Mutating an antibody Fv against ISG20L2

The antibody covers a patch of loops and neighbouring helices on ISG20L2 (UniProt Q9H9L3), where a phenylalanine lies between two lysines. All structures and binding effects described here come from computation rather than measurement.

Target: PRKMVAIDCEMVGTGPKGHVSSLARCSIVNYNGDVLYDEYILPPCHIVDYRTRWSGIRKQHMVNATPFKIARGQILKILTGKIVVGHAIHNDFKALQYFHPKSLTRDTSHIPPLNRKADCPENATMSLKHLTKKLLNRDIQVGKSGHSSVEDAQATMELYKLVEVEWEEHLARNPP

Starting antibody: VH: QVQLVQSGAEVKKPGASVKVSCKASGYTFTDYYMHWVRQAPGQGLEWVGWIDPDSGGTFYAQKFEGRVTMTRDTSISTAYMELSRLRSDDTAVYYCARGDYSWGYEFDLWGRGTLVTVSS VL: QAVLTQPPSVSGAPGQRVTISCTGSSSNIGAGYDVHWYQQLPGTAPKLLIYDNSNRPSGVPDRFSGSKSGTSASLAITGLQAEDEADYYCQSYDYSLEAWVFGGGTQLTVL

Predicted structure:
């Protein structure tokens, strides 16, 4: 079978008033949930807002963080040729300035069968936290110091597995 | 109506710079990547780079790195491409083209092009 | 030198079928990136003709069709008409170059 990974990223605020989202952490796990990559990443722009409540990123994490250009190269080598699973994954790709083939992309925020299993409207955009609680009986993003991108990537992979057979067959019949 | 309106033709000498504009109307400017593509007379299409109007982030084809600057002004829904240290082989029609923001792959809307002529 | 290879020209009589090939590599079409086709009438900007290998935008007649296999793609035009005389470009993304790449273009002549 084709290799599959899940990705999750944490962003900080850059640009005017900190409104631009810039990559500051990226975690990638394999099909079994083993960590393939987990690095803090130094944005190429001045950080205006660490967004710590959600990102978990603090100033000390940036001291030895991998510069964006280097981290991006490492990440893209891992993603190339693989099915990549994420939640609202276009935000992750945008932060990476990266284009992945549509046919190899899986977005758990836009999979109607997954929403159906969670008793949610098929076309609603549901949070990763909500889907994880409903379908895996697990609480994620619980810590007071922000999200863990490793935890979130692992949850994303587990959620995809719940609908993998159905969704892969659907995509084979209905190429994107 | 959905359209991209580009600035008029330019004639420049080698070594100069040119700045071409592309004004979007009829759609949300910040929802779509803006690409620049050029076409030398009698030749094919060549991708120059993109700008994300939302963030201002840019990415340039390696051939143009160091000579091209793409910017935008979201208050007037306008993208710009500036090419410096012009050479005669930069003579081309320069197009702006909209790419889908979520996937950014196909170019579904094109400007009419701006002819830039570089001659001594 | 274009990254994607197209024949420089093709021709056909009215009513006939023509095909235009687009050959890529393992870093673009072969990596799973979709192929898009543009029609450029003389003196005009390119216009999206086919996207995501085989989809037609609204307003494009069903006599235009596209397909992709392996590292190559093909544009087919059936029921050839005089107004189809144009240049045709294929396009994809190349992850090694990190660039949108075009074919060299194919000039279609209607005889």
């Amino acid at each position: 079978p084709r290799k599959m990974v899940a990705i999750d990223c944490e962003m900080v605020g850059t640009g005017p008033k900190g409104h631009v989202s810039s990559l500051a952490r990226c975690s990638i796990v394999n099909y079994n949930g083993d960590v393939l990559y987990d690095e803090y990443i130094l944005p190429p722009c001045h950080i205006v807002d660490y967004r710590t409540r959600w990102s978990g990123i603090r100033k000390q994490h940036m001291v030895n963080a991998t510069p964006f250009k280097i981290a991006r190269g490492q990440i893209l080598k891992i993603l190339t040729g693989k099915i990549v699973v994420g939640h609202a994954i276009h935000n992750d790709f945008k932060a990476l300035q990266y284009f992945h083939p549509k046919s190899l992309t899986r977005d758990t925020s836009h999979i109607p069968p997954l929403n159906r299993k969670a008793d949610c409207p098929e076309n609603a955009t549901m949070s990763l936290k909500h889907l994880t609680k409903k379908l895996l009986n697990r609480d994620i993003q619980v810590g007071k110091s922000g999200h863990s991108s490793v935890e979130d990537a692992q949850a994303t992979m587990e959620l995809y597995k719940l609908v993998e057979v159905e969704w892969e067959e659907h995509l084979a019949r209905n190429p994107p | 109506q959905v359209q991209l309106v580009q600035s008029g033709a330019e004639v420049k000498k080698p070594g100069a710079s040119v700045k071409v504009s592309c004004k979007a109307s009829g759609y949300t400017f910040t929802d779509y990547y803006m690409h620049w593509v050029r076409q030398a007379p009698g030749q094919g299409l060549e991708w120059v780079g993109w700008i994300d109007p939302d963030s201002g982030g840019t990415f340039y084809a390696q051939k143009f790195e160091g000579r091209v600057t793409m910017t935008r002004d979201t208050s007037i829904s306008t993208a710009y491409m500036e090419l410096s240290r012009l050479r005669s082989d930069d003579t081309a029609v320069y197009y702006c083209a909209r790419g889908d923001y979520s996937w950014g792959y196909e170019f579904d809307l094109w400007g009419r092009g701006t002819l830039v002529t570089v001659s001594s | 030198q274009a990254v994607l290879t197209q024949p420089p020209s093709v021709s056909g009589a009215p009513g006939q079928r023509v095909t235009i090939s687009c050959t890529g590599s393992s870093s673009n079409i072969g990596a799973g990136y979709d192929v898009h086709w543009y029609q450029q009438l003389p003196g005009t900007a390119p216009k999206l003709l086919i996207y995501d290998n085989s989809n037609r935008p609204s307003g494009v007649p069903d006599r235009f069709s596209g397909s992709k296999s392996g590292t190559s793609a093909s544009l087919a035009i059936t029921g050839l008409q005089a107004e189809d005389e144009a240049d045709y470009y294929c396009q994809s993304y190349d992850y090694s170059l990190e660039a949108w790449v075009f074919g060299g273009g194919t000039q279609l002549t209607v005889l």

Numbering is sequential along each chain, and antibody residues are marked heavy or light. At the start, target F99 is surrounded by the aromatic rings of heavy Y33, W50 and Y105 and light Y33, Y93 and W100. Target K94 forms salt bridges with heavy D52 and D54, and target K102 with heavy E106 and light D52. Each mutant is made from the incumbent, the best design so far, and compared with it.

1. What follows from heavy E65Q in the framework and heavy W103Y in CDR-H3? The pair is predicted to be tolerated, and the starting design stays. Heavy position 65 has no steady contact either way. The tryptophan only grazes target F99 and K102, while the tyrosine makes a backbone hydrogen bond to K102, with no evident benefit here.

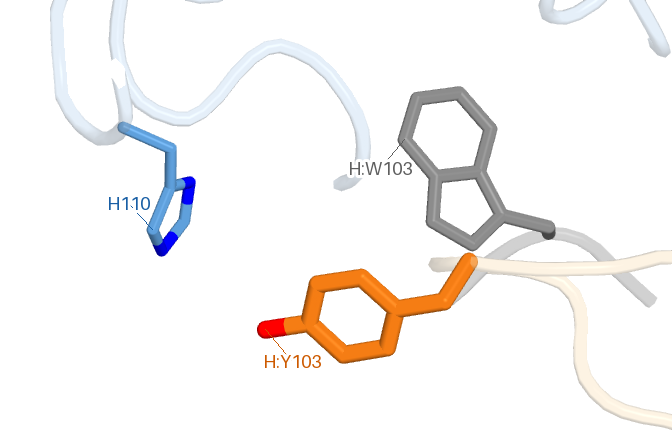
Heavy W103Y near target H110, with the old binder laid onto the new pose, the old side chain gray, the new one orange and the target blue. Throughout, dashed lines are the polar contacts of just the one model drawn; the text counts only contacts that most of the models share.

2. How does heavy D54N in CDR-H2 fare alongside heavy S102T and W103Y? Predicted binding is far weaker, and the mutant is discarded. The neutral asparagine loses the salt bridge to target K94, and the threonine gives up a faint touch on target H90, although the tyrosine nestles against target F93, F99, K102 and T105. The lost charge is a plausible cause, but no mutant isolates it.

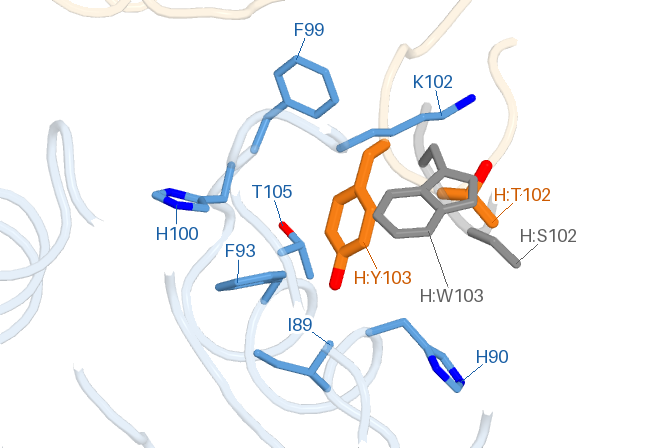
Heavy W103Y and S102T among target residues including H90, F93, F99, K102 and T105.

3. What if heavy G57T and W103Y are combined with light Y95F? The mutant ranks about level, leaving the incumbent in place. The CDR-H2 threonine reaches target Q97, and heavy Y103 rests against target H90. In CDR-L3, phenylalanine keeps the contact with target T80, which suggests that this contact needs no hydroxyl. The bridge from heavy D54 to target K94 is lost, perhaps offsetting the gains.

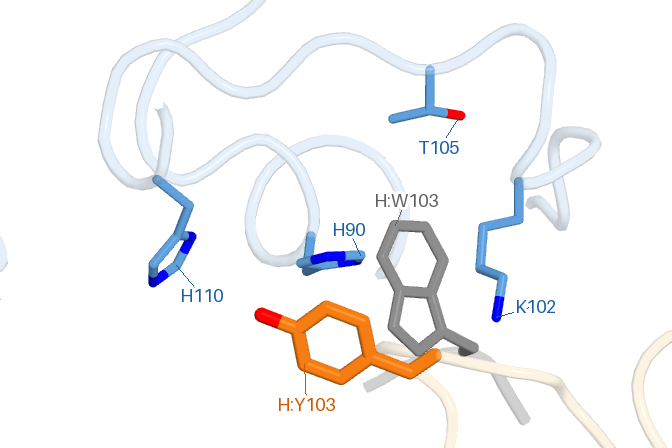
Heavy W103Y with target H90, K102, T105 and H110.

4. Do heavy D31N, S102A and W103Y alter the ranking? Predicted affinity increases, and this mutant becomes the incumbent. Alanine sits against target H90, which serine only brushed, and the tyrosine makes its backbone hydrogen bond to target K102. Heavy position 31, in CDR-H1, has no steady contact before or after. A small nonpolar group may suit the histidine ring, but the credit belongs to the set.

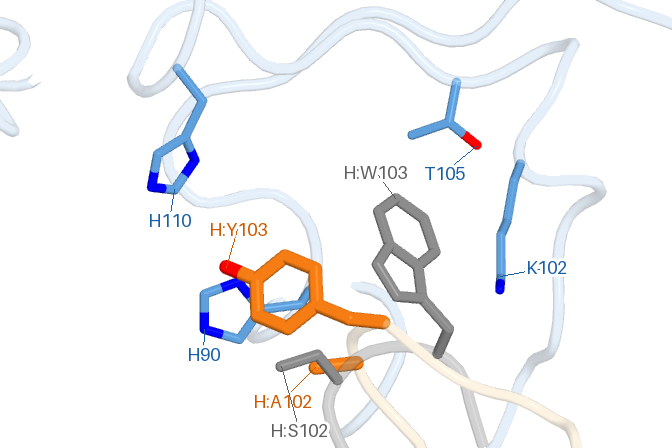
Heavy W103Y and S102A with target H90, K102, T105 and H110.

5. What does light H36Y in CDR-L1 do? Predicted binding is essentially unchanged, so it is not kept. Neither ring holds a contact with the target. Elsewhere, light D52 and S54 reach target P176, while heavy D52 loses its bridge to target K94.

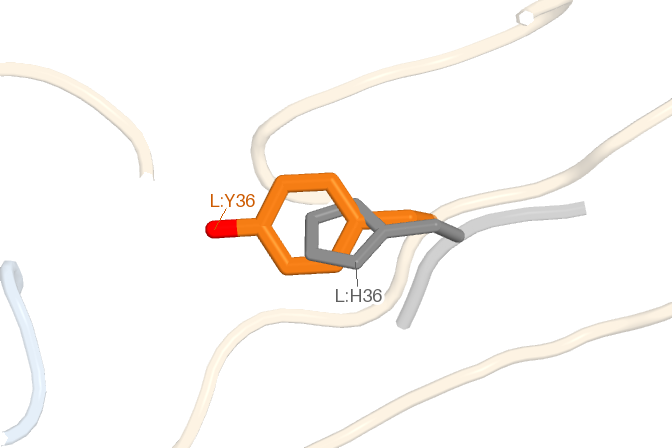
Light H36Y, with no target residue near enough to draw.

6. How do heavy A102S and light D34E compare with the incumbent? They rank about the same and are set aside. The longer glutamate in CDR-L1 hydrogen-bonds to the backbone of target K102 and S103 and to the S103 side chain, whereas aspartate hardly reached K102. The restored serine still meets target H90, so that contact does not require alanine.

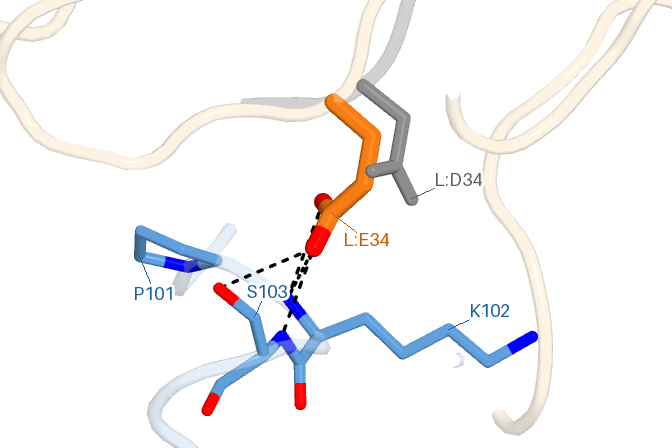
Light D34E beside target P101, K102 and S103.

7. What happens when heavy G104Q adds a side chain to CDR-H3? It is predicted to be tolerated, and the incumbent stands. Glycine skims target K102, while glutamine finds no lasting partner. Heavy Y101 and Y103 gain contacts with target H90 as heavy D54 loses its bridge to target K94, possibly an even trade.

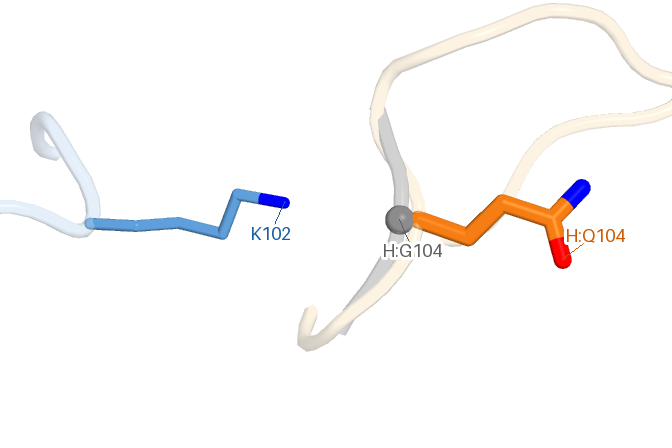
Heavy G104Q near target K102.

8. What comes of pairing heavy A102S with light G32A? The mutant ranks slightly higher and takes over as incumbent. In CDR-L1, glycine only grazes target P101 and S103, but alanine's methyl group settles against target P101 and L104. The serine has no steady hold on target H90 here, so the new nonpolar contact is the likelier, though unproven, source of the gain.

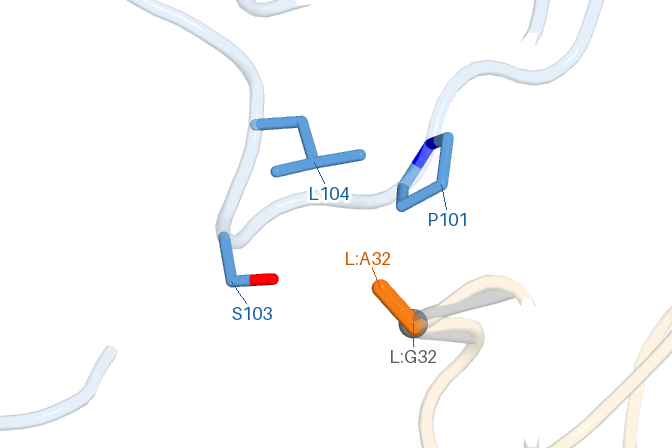
Light G32A with target P101, S103 and L104.

9. Where do heavy N31D and S102T, with light A32G, leave the design? It is expected to be a weaker binder and is dropped. Glycine gives up the fit against target P101 and L104, threonine contacts target H90, and heavy position 31 still has no steady partner. This is consistent with a useful methyl at light position 32, although either heavy mutation could contribute.

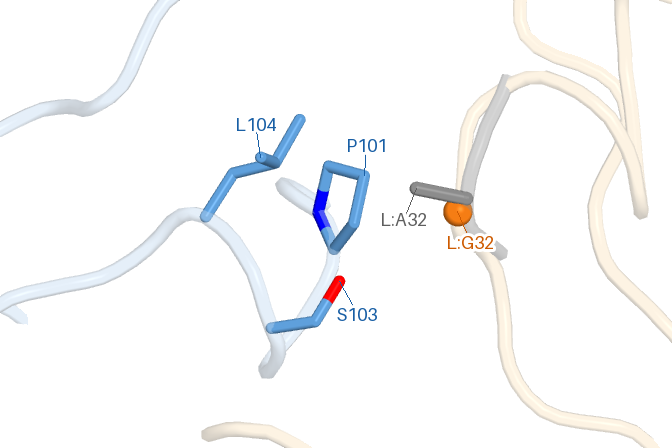
Light A32G with target P101, S103 and L104.

10. What does light D34E do alone? Predicted affinity holds steady, and the incumbent remains. Glutamate extends past aspartate's marginal contact to lie along target P101 and K102 and bond to the backbone of K102 and S103. The cost of stripping water from a carboxylate may cancel the value of those bonds.

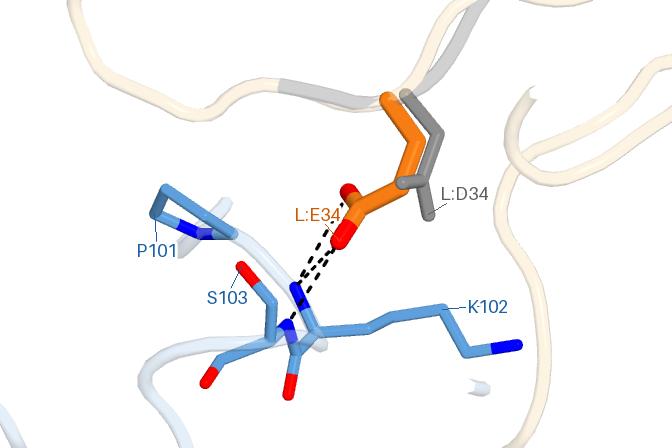
Light D34E next to target P101, K102 and S103.

11. Does it matter if light Y95I replaces a ring with a branched side chain? The mutation is predicted to be neutral and is not carried forward. Tyrosine leans on target T80, whereas isoleucine leans on target Y98. This position seems to accept several bulky, largely nonpolar shapes.

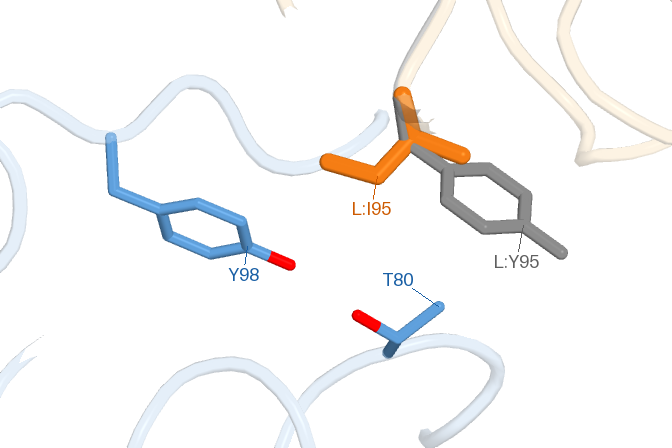
Light Y95I with target T80 and Y98.

12. What results from light D34E together with light S54N in CDR-L2? Predicted binding is slightly stronger, and both enter the incumbent. Glutamate again lies along target P101 and K102 and bonds to the backbone of K102 and S103, while heavy Y103 gains contact with target H110. Light position 54 makes no steady contact in either form. Since the glutamate alone was neutral, the contacts do not clearly explain the gain.

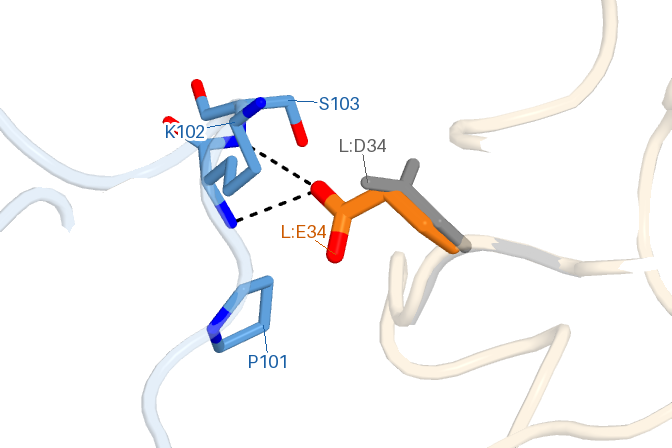
Light D34E alongside target P101, K102 and S103.

13. What is the effect of heavy Y101D in CDR-H3? It is predicted to be damaging, so the tyrosine stays. Tyrosine both lies against target K94 and hydrogen-bonds to it, while aspartate turns to a salt bridge with target K102. Heavy D54 also loses target K94, heavy S55 loses target V20, and heavy S102 loses target H90, though heavy Y103 picks up that histidine. Another charge pair apparently cannot replace the support around K94.

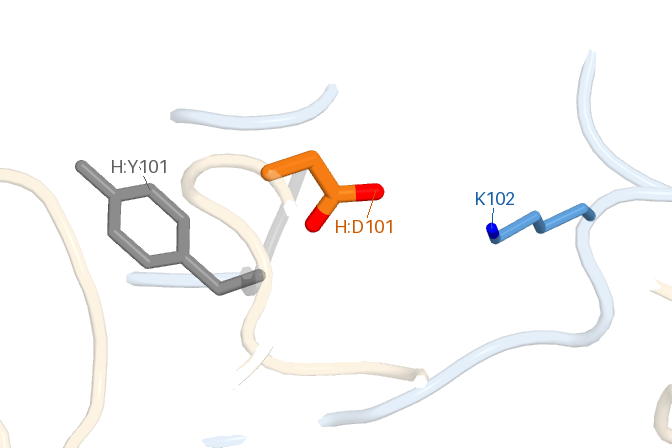
Heavy Y101D near target K102, with the old binder laid onto the new pose.

14. How do light H36Y, N55K and Y95I fare together? They rank level with the incumbent, which is retained. Light position 36 still lacks a steady contact, and the isoleucine again trades target T80 for Y98. In CDR-L2, lysine replaces an unengaged asparagine and brings a positive charge close to target K102, with no net penalty apparent in this combination.

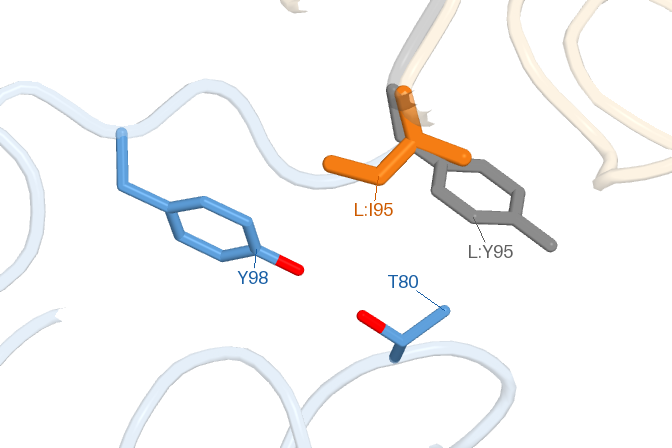
Light Y95I beside target T80 and Y98.

The best design overall is mutant 12, which carries heavy D31N and W103Y and light G32A, D34E and S54N. It ranks far higher than the start, and its interface is predicted with confidence.

Final antibody: VH: QVQLVQSGAEVKKPGASVKVSCKASGYTFTNYYMHWVRQAPGQGLEWVGWIDPDSGGTFYAQKFEGRVTMTRDTSISTAYMELSRLRSDDTAVYYCARGDYSYGYEFDLWGRGTLVTVSS VL: QAVLTQPPSVSGAPGQRVTISCTGSSSNIGAAYEVHWYQQLPGTAPKLLIYDNNNRPSGVPDRFSGSKSGTSASLAITGLQAEDEADYYCQSYDYSLEAWVFGGGTQLTVL

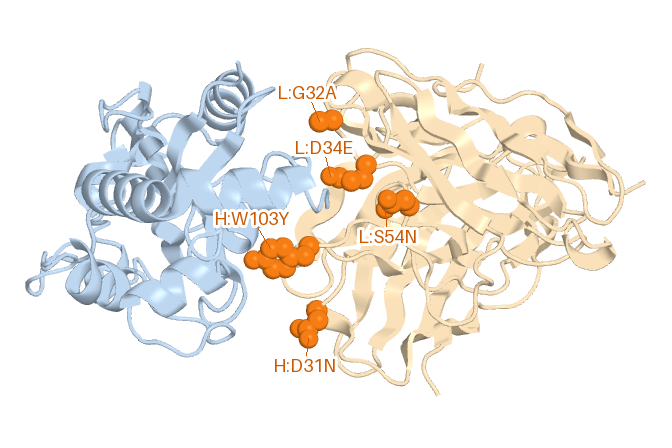
The whole final complex, with the target pale blue, the binder pale orange and side chains that differ from the start as orange spheres.

The predictions favor a binder that keeps aromatic rings around target F99, although those rings were never mutated. Target K94 is best served by acids at heavy 52 and 54 and tyrosine at heavy 101, while light D52 and E98 pair with target K102 and R72. Around this core, the favored design has alanine at light 32 against target P101 and L104, glutamate at light 34 reaching the target backbone, and tyrosine at heavy 103 bonding to target K102, D107 and H110. Each of these three improved the ranking only in company with other mutations. Light 95 accepts varied bulky side chains. The predictions argue against aspartate at heavy 101 and, less certainly, against asparagine at heavy 54, threonine at heavy 102 or a return to glycine at light 32.